Variants of a minibinder against a DUF1652 domain-containing protein

Target, a DUF1652 domain-containing protein: MLSTLELRDIIEKSFLPVRCRCTLAADQSLTVQLFNRGSPHYDLQVTGIRPEQLDSNRAIASLVSRMRCDLLDRQVVVPLRDAS

Starting binder: GPLPYDRPAELELKDGRVLPVRIIARIGSRPIFEAKRSDYAALSANRDQEAILRIKDNGLTIVQRFTVVKQ

This is the structural model for those sequences.
Amino acid sequence: MLSTLELRDIIEKSFLPVRCRCTLAADQSLTVQLFNRGSPHYDLQVTGIRPEQLDSNRAIASLVSRMRCDLLDRQVVVPLRDAS
Amino acid sequence: GPLPYDRPAELELKDGRVLPVRIIARIGSRPIFEAKRSDYAALSANRDQEAILRIKDNGLTIVQRFTVVKQ
């Protein structure tokens, strides 16, 4: 069983070279933030991650892969309209 | 896909307003949302500006930045 500190370190390193900050929230869930180059603000944040669900390399790799995909989807949101 | 259908979401506009929206589809990587008609003026006023989409999915909160544009 990995400690929370070990898990956070693994997650942050798994995102390199994308900058990542993984923190522990007061409810003991993890927050992962990914940052685009040249910006102090995160581009993607996921909160509520349960550390007990990250109990294997496969689970960690799945989280990392999902968030890398979400980061690439910095796409345009188009509102639906009735007229114009 | 990365965004769930038929889930409550919030769209925070650059001017700070927060609009309730519902994600109804995705075309490629682009989410398509439904907003209330009373919010259309706010969406038009913030066209081509960055906005923040907040989604709650199975205990997760996902926050991602988008640009609001017209199709």
């Amino acid at each position: 069983m990995l400690s929370t500190l070990e898990l956070r370190d693994i997650i942050e390193k798994s995102f390199l070279p994308v900058r990542c900050r993984c923190t522990l929230a007061a409810d003991q869930s993890l927050t992962v933030q990914l940052f685009n180059r040249g910006s102090p603000h995160y581009d993607l944040q996921v909160t509520g991650i349960r550390p007990e669900q990250l109990d294997s390399n496969r689970a960690i790799a799945s989280l990392v892969s999902r968030m890398r995909c979400d980061l690439l989807d910095r796409q345009v949101v188009v509102p639906l309209r009735d007229a114009s | 896909g990365p965004l769930p259908y038929d889930r409550p979401a919030e769209l925070e506009l650059k001017d700070g307003r927060v609009l309730p929206v519902r994600i109804i589809a995705r075309i490629g990587s682009r989410p398509i949302f439904e907003a209330k008609r009373s919010d259309y003026a706010a969406l038009s006023a913030n066209r081509d500006q960055e906005a923040i989409l907040r989604i709650k999915d199975n205990g997760l909160t996902i926050v991602q930045r988008f640009t609001v544009v017209k199709q």

All structures and binding effects described here were model predictions and may differ from what experiments would show.

Round 1. Here L to K at position 60, in the binder's fifth strand, lowered predicted binding. The edit put a positive charge in place of a hydrophobic side chain, but neither design could be placed reliably on the target, so no contact explained the loss. The starting design remained the running best.

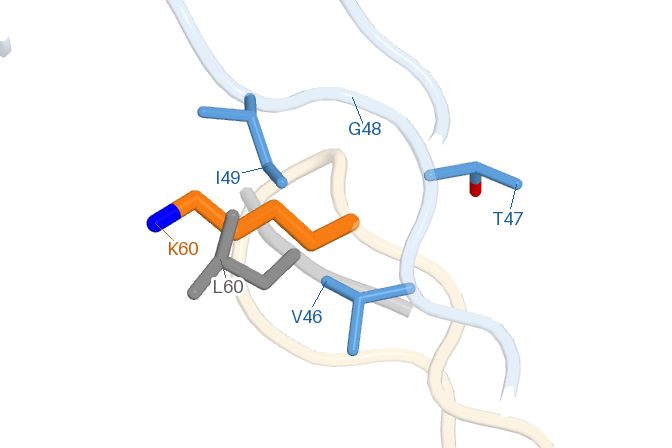
L to K at binder position 60 is shown near target V46, T47, G48 and I49, with the old side chain gray, the new one orange and target residues blue. Only one of the repeated predictions is pictured each time, with dashes for its possible hydrogen bonds; the text counts only contacts that most of the models share.

Round 2. Once T to Y at position 61 and T to R at position 67 were made, the binder was predicted to bind more loosely. Both edits removed β-branched residues, which generally suit strands, from the fifth strand. The binding arrangement stayed uncertain, and neither edit was kept.

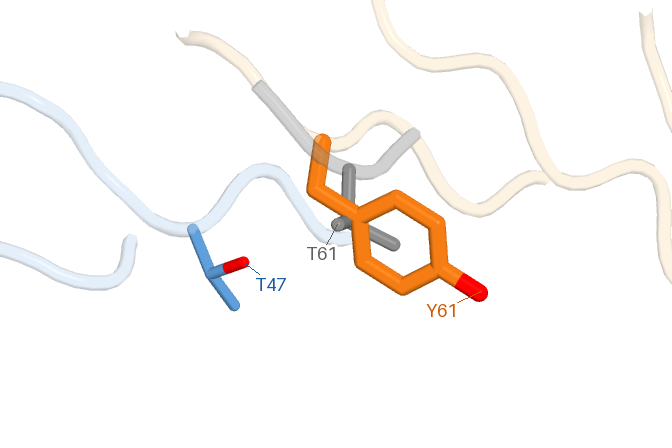
T to Y at binder position 61 is shown near target T47.

Round 3. What happened to predicted binding with S to D at position 44 was that it stayed put. The added negative charge in the binder's first helix left the docking unresolved, and the edit was dropped.

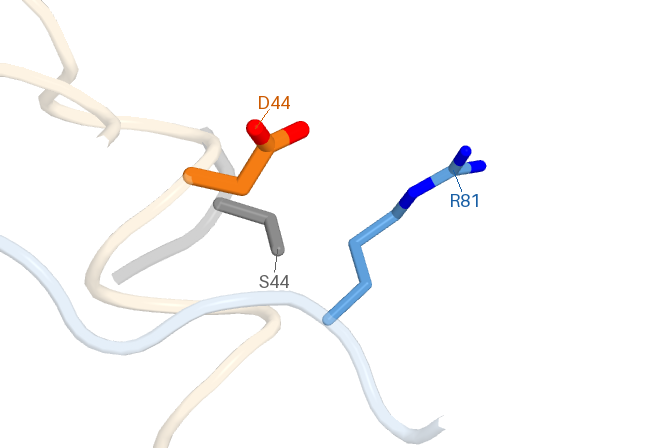
S to D at binder position 44 is shown near target R81.

Round 4. The variant with R to L at position 65 was computed to bind about as tightly as the running best. Trading charge for hydrophobicity in the fifth strand produced no dependable pose, and arginine was retained.

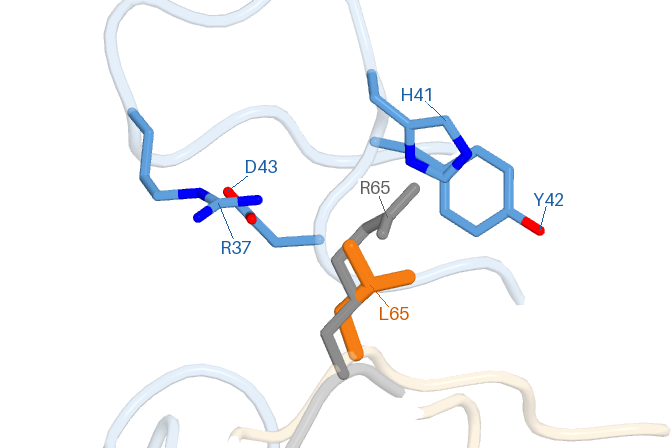
R to L at binder position 65 is shown near target R37, H41, Y42 and D43.

Round 5. T to R at position 67, alone, rendered the binder neither more nor less potent in predicted binding, and was not kept. No contacts could be assigned, but the result suggested that the loss in round 2 came from binder Y61 or from the combination.

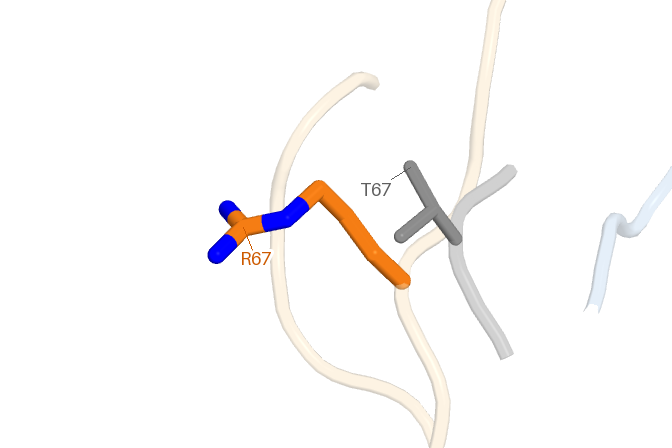
T to R at binder position 67 is shown, with no target residue close enough to draw.

Round 6. The variant with R to H at position 37 and T to W at position 67, set against the running best, was predicted to be an equivalent binder. These edits, in the first helix and fifth strand respectively, left its placement in doubt and were set aside.

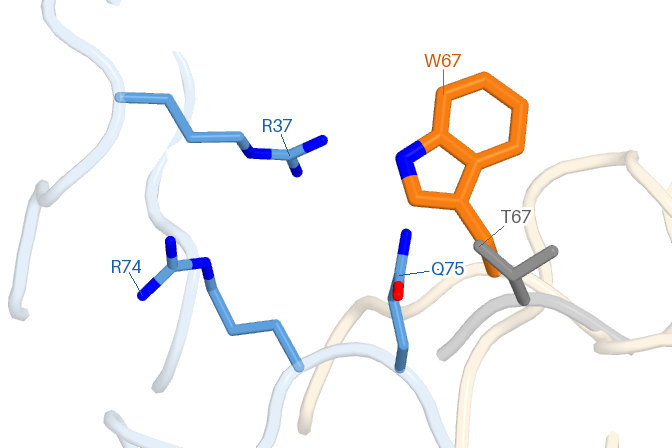
T to W at binder position 67 is shown near target R37, R74 and Q75.

Round 7. Here L to I at position 60 kept predicted binding steady. Unlike lysine, isoleucine preserved hydrophobicity, which may be what this position required, although there was no trustworthy pose to confirm it. Leucine was retained.

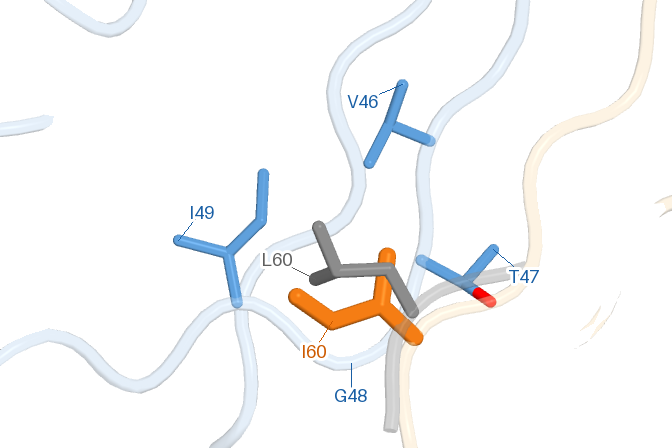
L to I at binder position 60 is shown near target V46, T47, G48 and I49.

Round 8. Once S to N at position 29 and F to L at position 66 were made, the binder was predicted to bind more tightly, and it took up a well-defined pose. Binder N29, in a loop, only grazed target L72 and D73, while binder L66, in the fifth strand, packed against target R74 and V76. A smaller aliphatic side chain may have fitted there better than a ring, but neither edit was tested alone. Both were carried forward in the new running best.

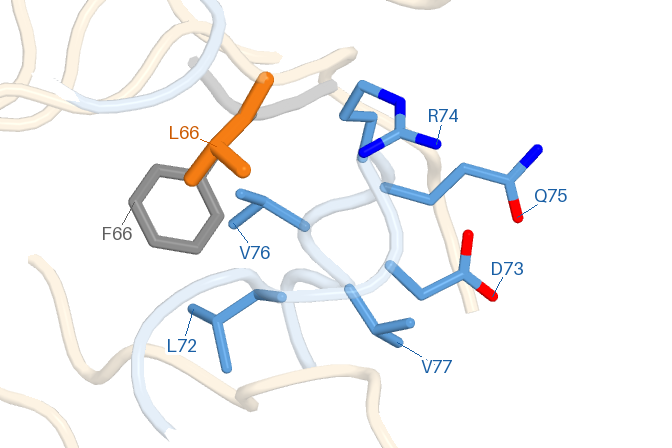
F to L at binder position 66 is shown near target residues L72 to V77.

Round 9. With R to K at position 65 and V to A at position 69, predicted binding went down sharply. Binder R65 had formed a salt bridge and a backbone hydrogen bond with target D43, and had also bonded to the backbone of target Y42. Further along the fifth strand, V69 had packed against target Q75 and V77 while pairing with the backbone of target V76 and V78. The variant could not be docked reliably, perhaps because losing the guanidinium group and the branched side chain loosened both anchors. It was discarded.

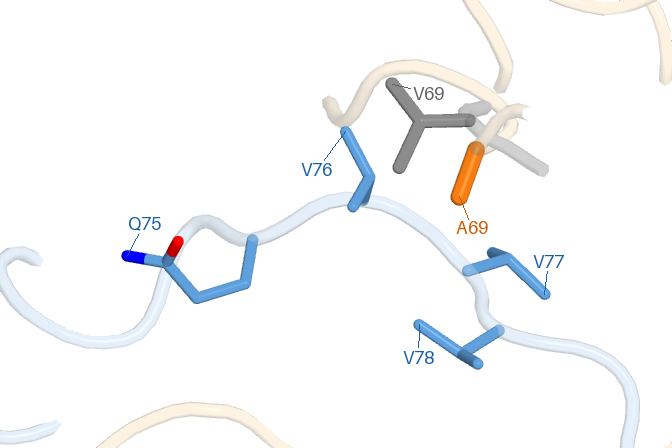
V to A at binder position 69 is shown near target residues Q75 to V78.

Round 10. The variant with I to S at position 62 and R to N at position 65 was computed to bind far less tightly than the running best, and it lost the defined pose. Binder I62, in the fifth strand, had rested against target V46. Serine offered little hydrophobic surface, and asparagine could not form a salt bridge with target D43, so either edit could have contributed. Neither was kept.

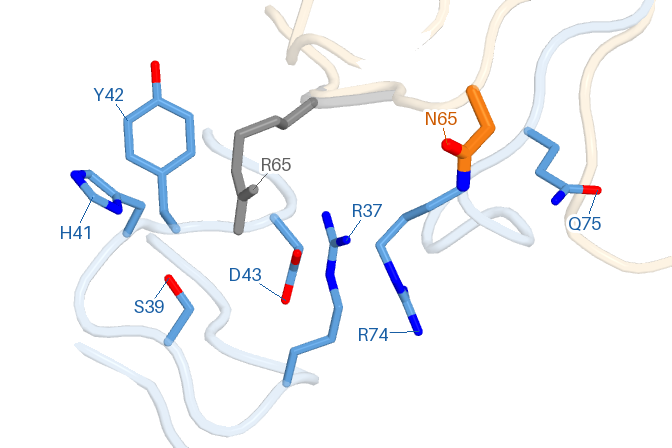
R to N at binder position 65 is shown near target Y42, D43, R74 and Q75, with the variant laid onto the earlier design's pose.

Round 11. S to E at position 44 left the binder's predicted potency essentially unchanged. Neither residue held a steady target contact, consistent with the neutral result for aspartate. Elsewhere, binder R26 gained a salt bridge with target D70, while packing against target V76, V77 and V78 was reduced. Serine was retained.

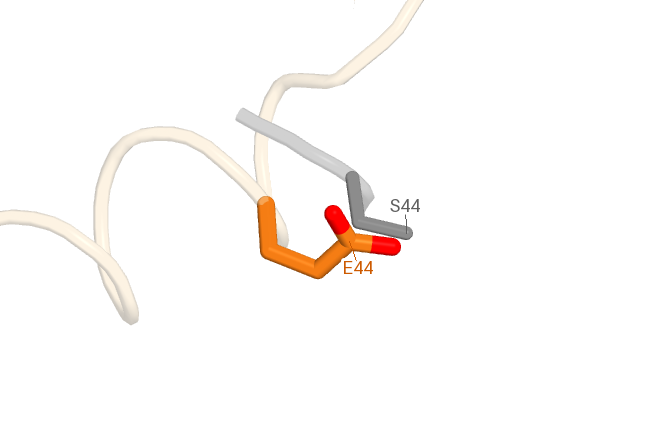
S to E at binder position 44 is shown, with no target residue close enough to draw.

Round 12. The variant with V to W at position 68, set against the running best, was predicted to be a weaker binder. This fifth-strand valine had only brushed target V76 and V78, whereas tryptophan packed against both, and binder Y40 gained a hydrogen bond to the backbone of target L80. However, binder L3, R30 and L43 lost their packing against target D70, V77 and V78, respectively. The bulky ring apparently gained contact at the expense of other residues, and it was not kept.

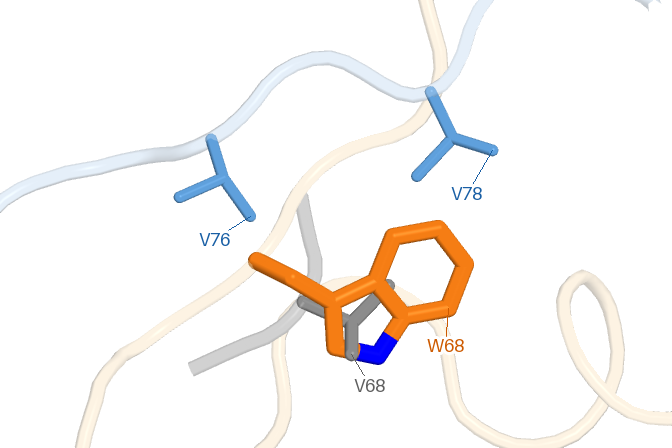
V to W at binder position 68 is shown near target V76 and V78.

Round 13. Here G to N at position 1 kept predicted binding steady. The binder's terminal glycine had lain just within reach of target R66 and D70, and asparagine made no lasting contact. Binder L3 and L66 lost packing against target D70 and R74, respectively, at no evident cost. The running best was unchanged.

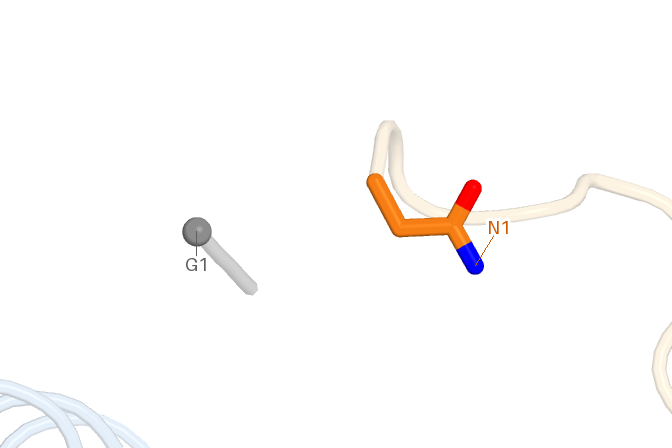
G to N at binder position 1 is shown with the old binder laid onto the new pose and no target residue close enough to draw.

Round 14. Once I to L at position 62 was made, the binder was expected to bind more loosely. Leucine still packed against target V46 and also reached target D70, so the contacts alone did not explain the loss. Isoleucine, whose β-branching may have better supported the strand, was retained.

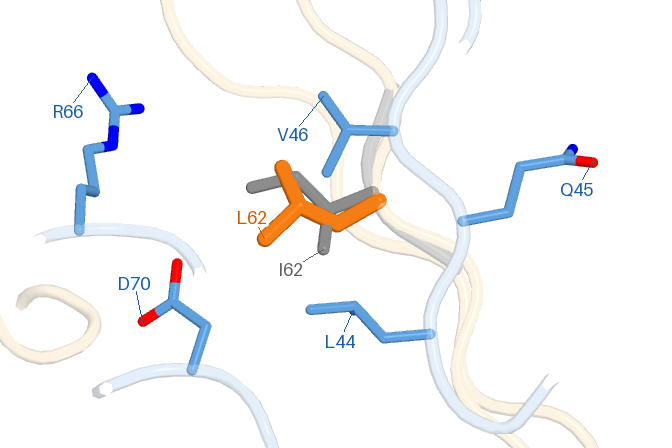
I to L at binder position 62 is shown near target L44, Q45, V46, R66 and D70.

Round 15. What happened to predicted binding with Y to H at position 40 and I to S at position 62 was that it went down, and the pose became uncertain. Binder Y40, in the first helix, had packed against target L80, and binder I62 against target V46. Smaller, more polar residues probably suited these hydrophobic partners less well, although their effects were not separated. Both edits were dropped.

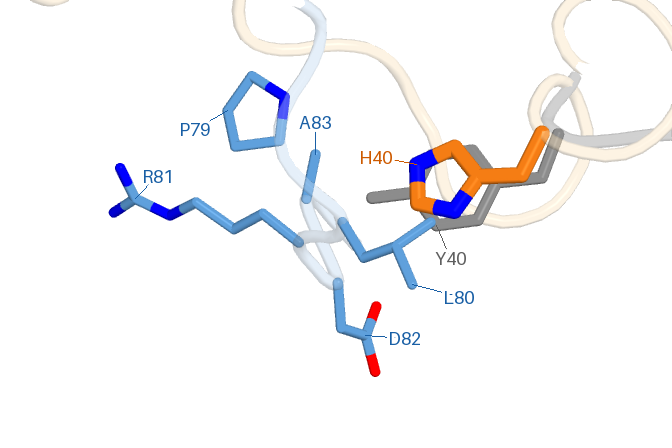
Y to H at binder position 40 is shown near target residues P79 to A83.

Round 16. K to V at position 70 rendered the binder far more potent in predicted binding. Both residues packed against target L80, but valine offered an uncharged, strand-favoring partner. It may have steadied the end of the fifth strand, since binder Q71 gained a backbone hydrogen bond with target L80. Binder E50 also gained a salt bridge with target R37, while binder L3 lost its packing against target D70. This variant became the running best.

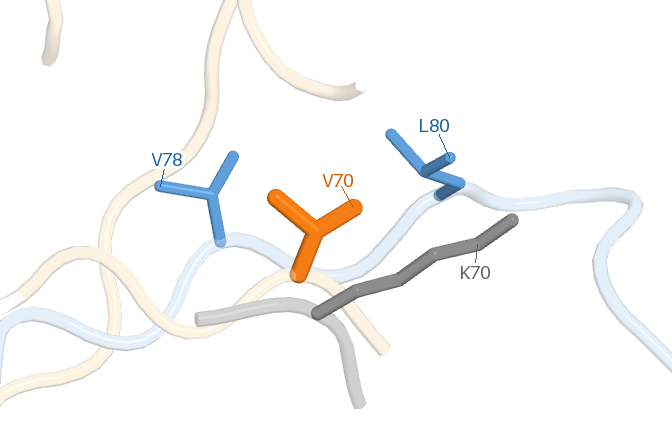
K to V at binder position 70 is shown near target V78 and L80.

Round 17. The variant with F to A at position 33, set against the running best, was predicted to be a much stronger binder. This third-strand position gave up its packing against target V76 but kept its backbone hydrogen bond with target V77. Binder P31 now packed against target V76, binder R30 packed against target Q75, and binder R26 bonded to the backbone of target C69, although binder Y40 no longer rested on target L80. Removing the ring plausibly let the neighboring segment settle closer. The edit was carried forward.

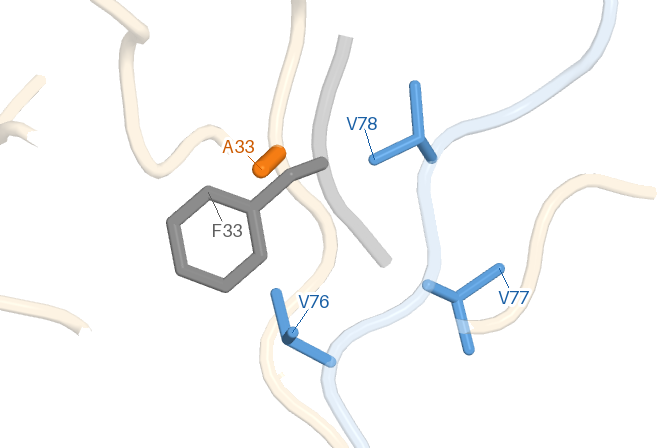
F to A at binder position 33 is shown near target V76, V77 and V78.

Round 18. The variant with R to V at position 65 was computed to bind less tightly than the running best. Valine kept the backbone pairing with target D43 and packed against it, but lost the hydrogen bond to the backbone of target Y42. Among other shifts, binder R26 lost its bonds to target C69 and D73. Arginine's long polar side chain seemed useful in this pose; the neutral result for leucine in round 4 came from a design without a defined pose. Arginine was retained.

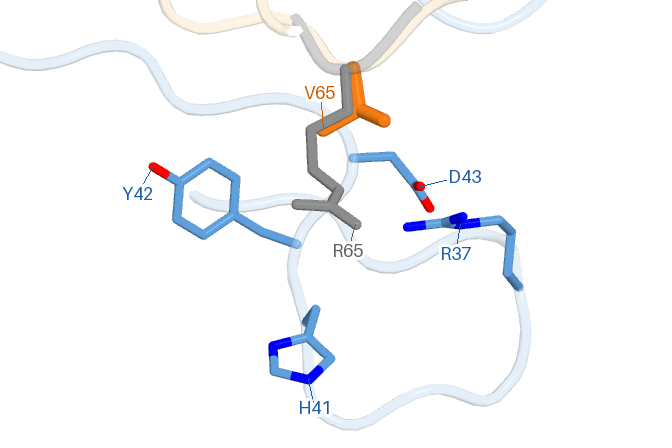
R to V at binder position 65 is shown near target R37, H41, Y42 and D43.

Round 19. Here L to Y at position 11 and L to I at position 66 greatly lowered predicted binding. In the binder's first strand, L11 had scarcely met target V76, whereas tyrosine packed against target V76 and V78. Binder L66 had contacted target residues D73 to V76, but isoleucine held only R74 and V76. Losses elsewhere included the salt bridge between binder E34 and target R81. Crowding by tyrosine, altered branching at position 66, or both may have been responsible. Neither edit was kept.

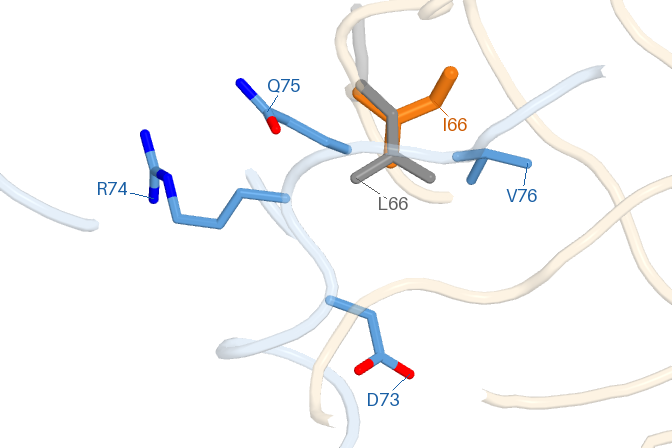
L to I at binder position 66 is shown near target residues D73 to V76.

The best design overall came from round 17. It carried N29, A33, L66 and V70 and was predicted to bind far more tightly than the start.

Final binder: GPLPYDRPAELELKDGRVLPVRIIARIGNRPIAEAKRSDYAALSANRDQEAILRIKDNGLTIVQRLTVVVQ

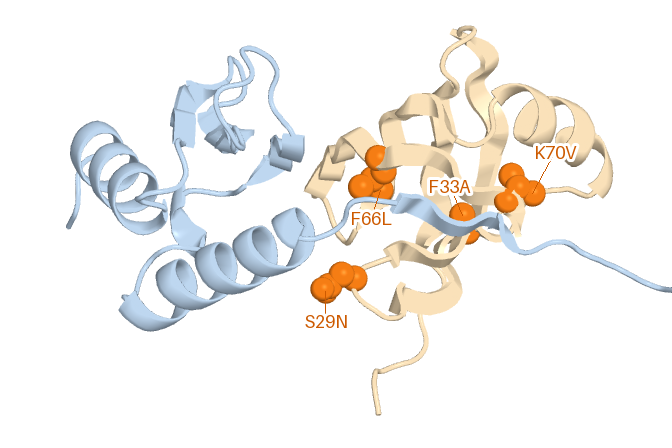
The whole final complex is shown with the target pale blue, the binder pale orange and the side chains that differ from the start as orange spheres.

The predictions favored a binder that paired backbones with two target strands. Binder positions 61, 63 and 65 ran along target D43 to T47, positions 67, 69 and 71 ran along target R74 to L80, and positions 31 and 33 also held target V77. The favored binder side chains were mostly aliphatic: leucine or isoleucine at 60 and isoleucine at 62 near target V46, leucine at 66 against target D73 to V76, valine at 69 against target Q75 and V77, and valine at 70 against target L80. A small residue suited binder position 33, and arginine at 65 reached the backbone of target Y42. Around this core, binder Y40 and L43 covered target V78, and binder R26, E34 and D57 formed salt bridges with target D73, R81 and R66, respectively, although none of these was tested alone.

The predictions disfavored bulky aromatics near target V76 and V78, at binder positions 33, 68 and possibly 11. They also disfavored lysine at 60 or 70 and, on the evidence of paired edits only, smaller replacements at 40, 62 and 69.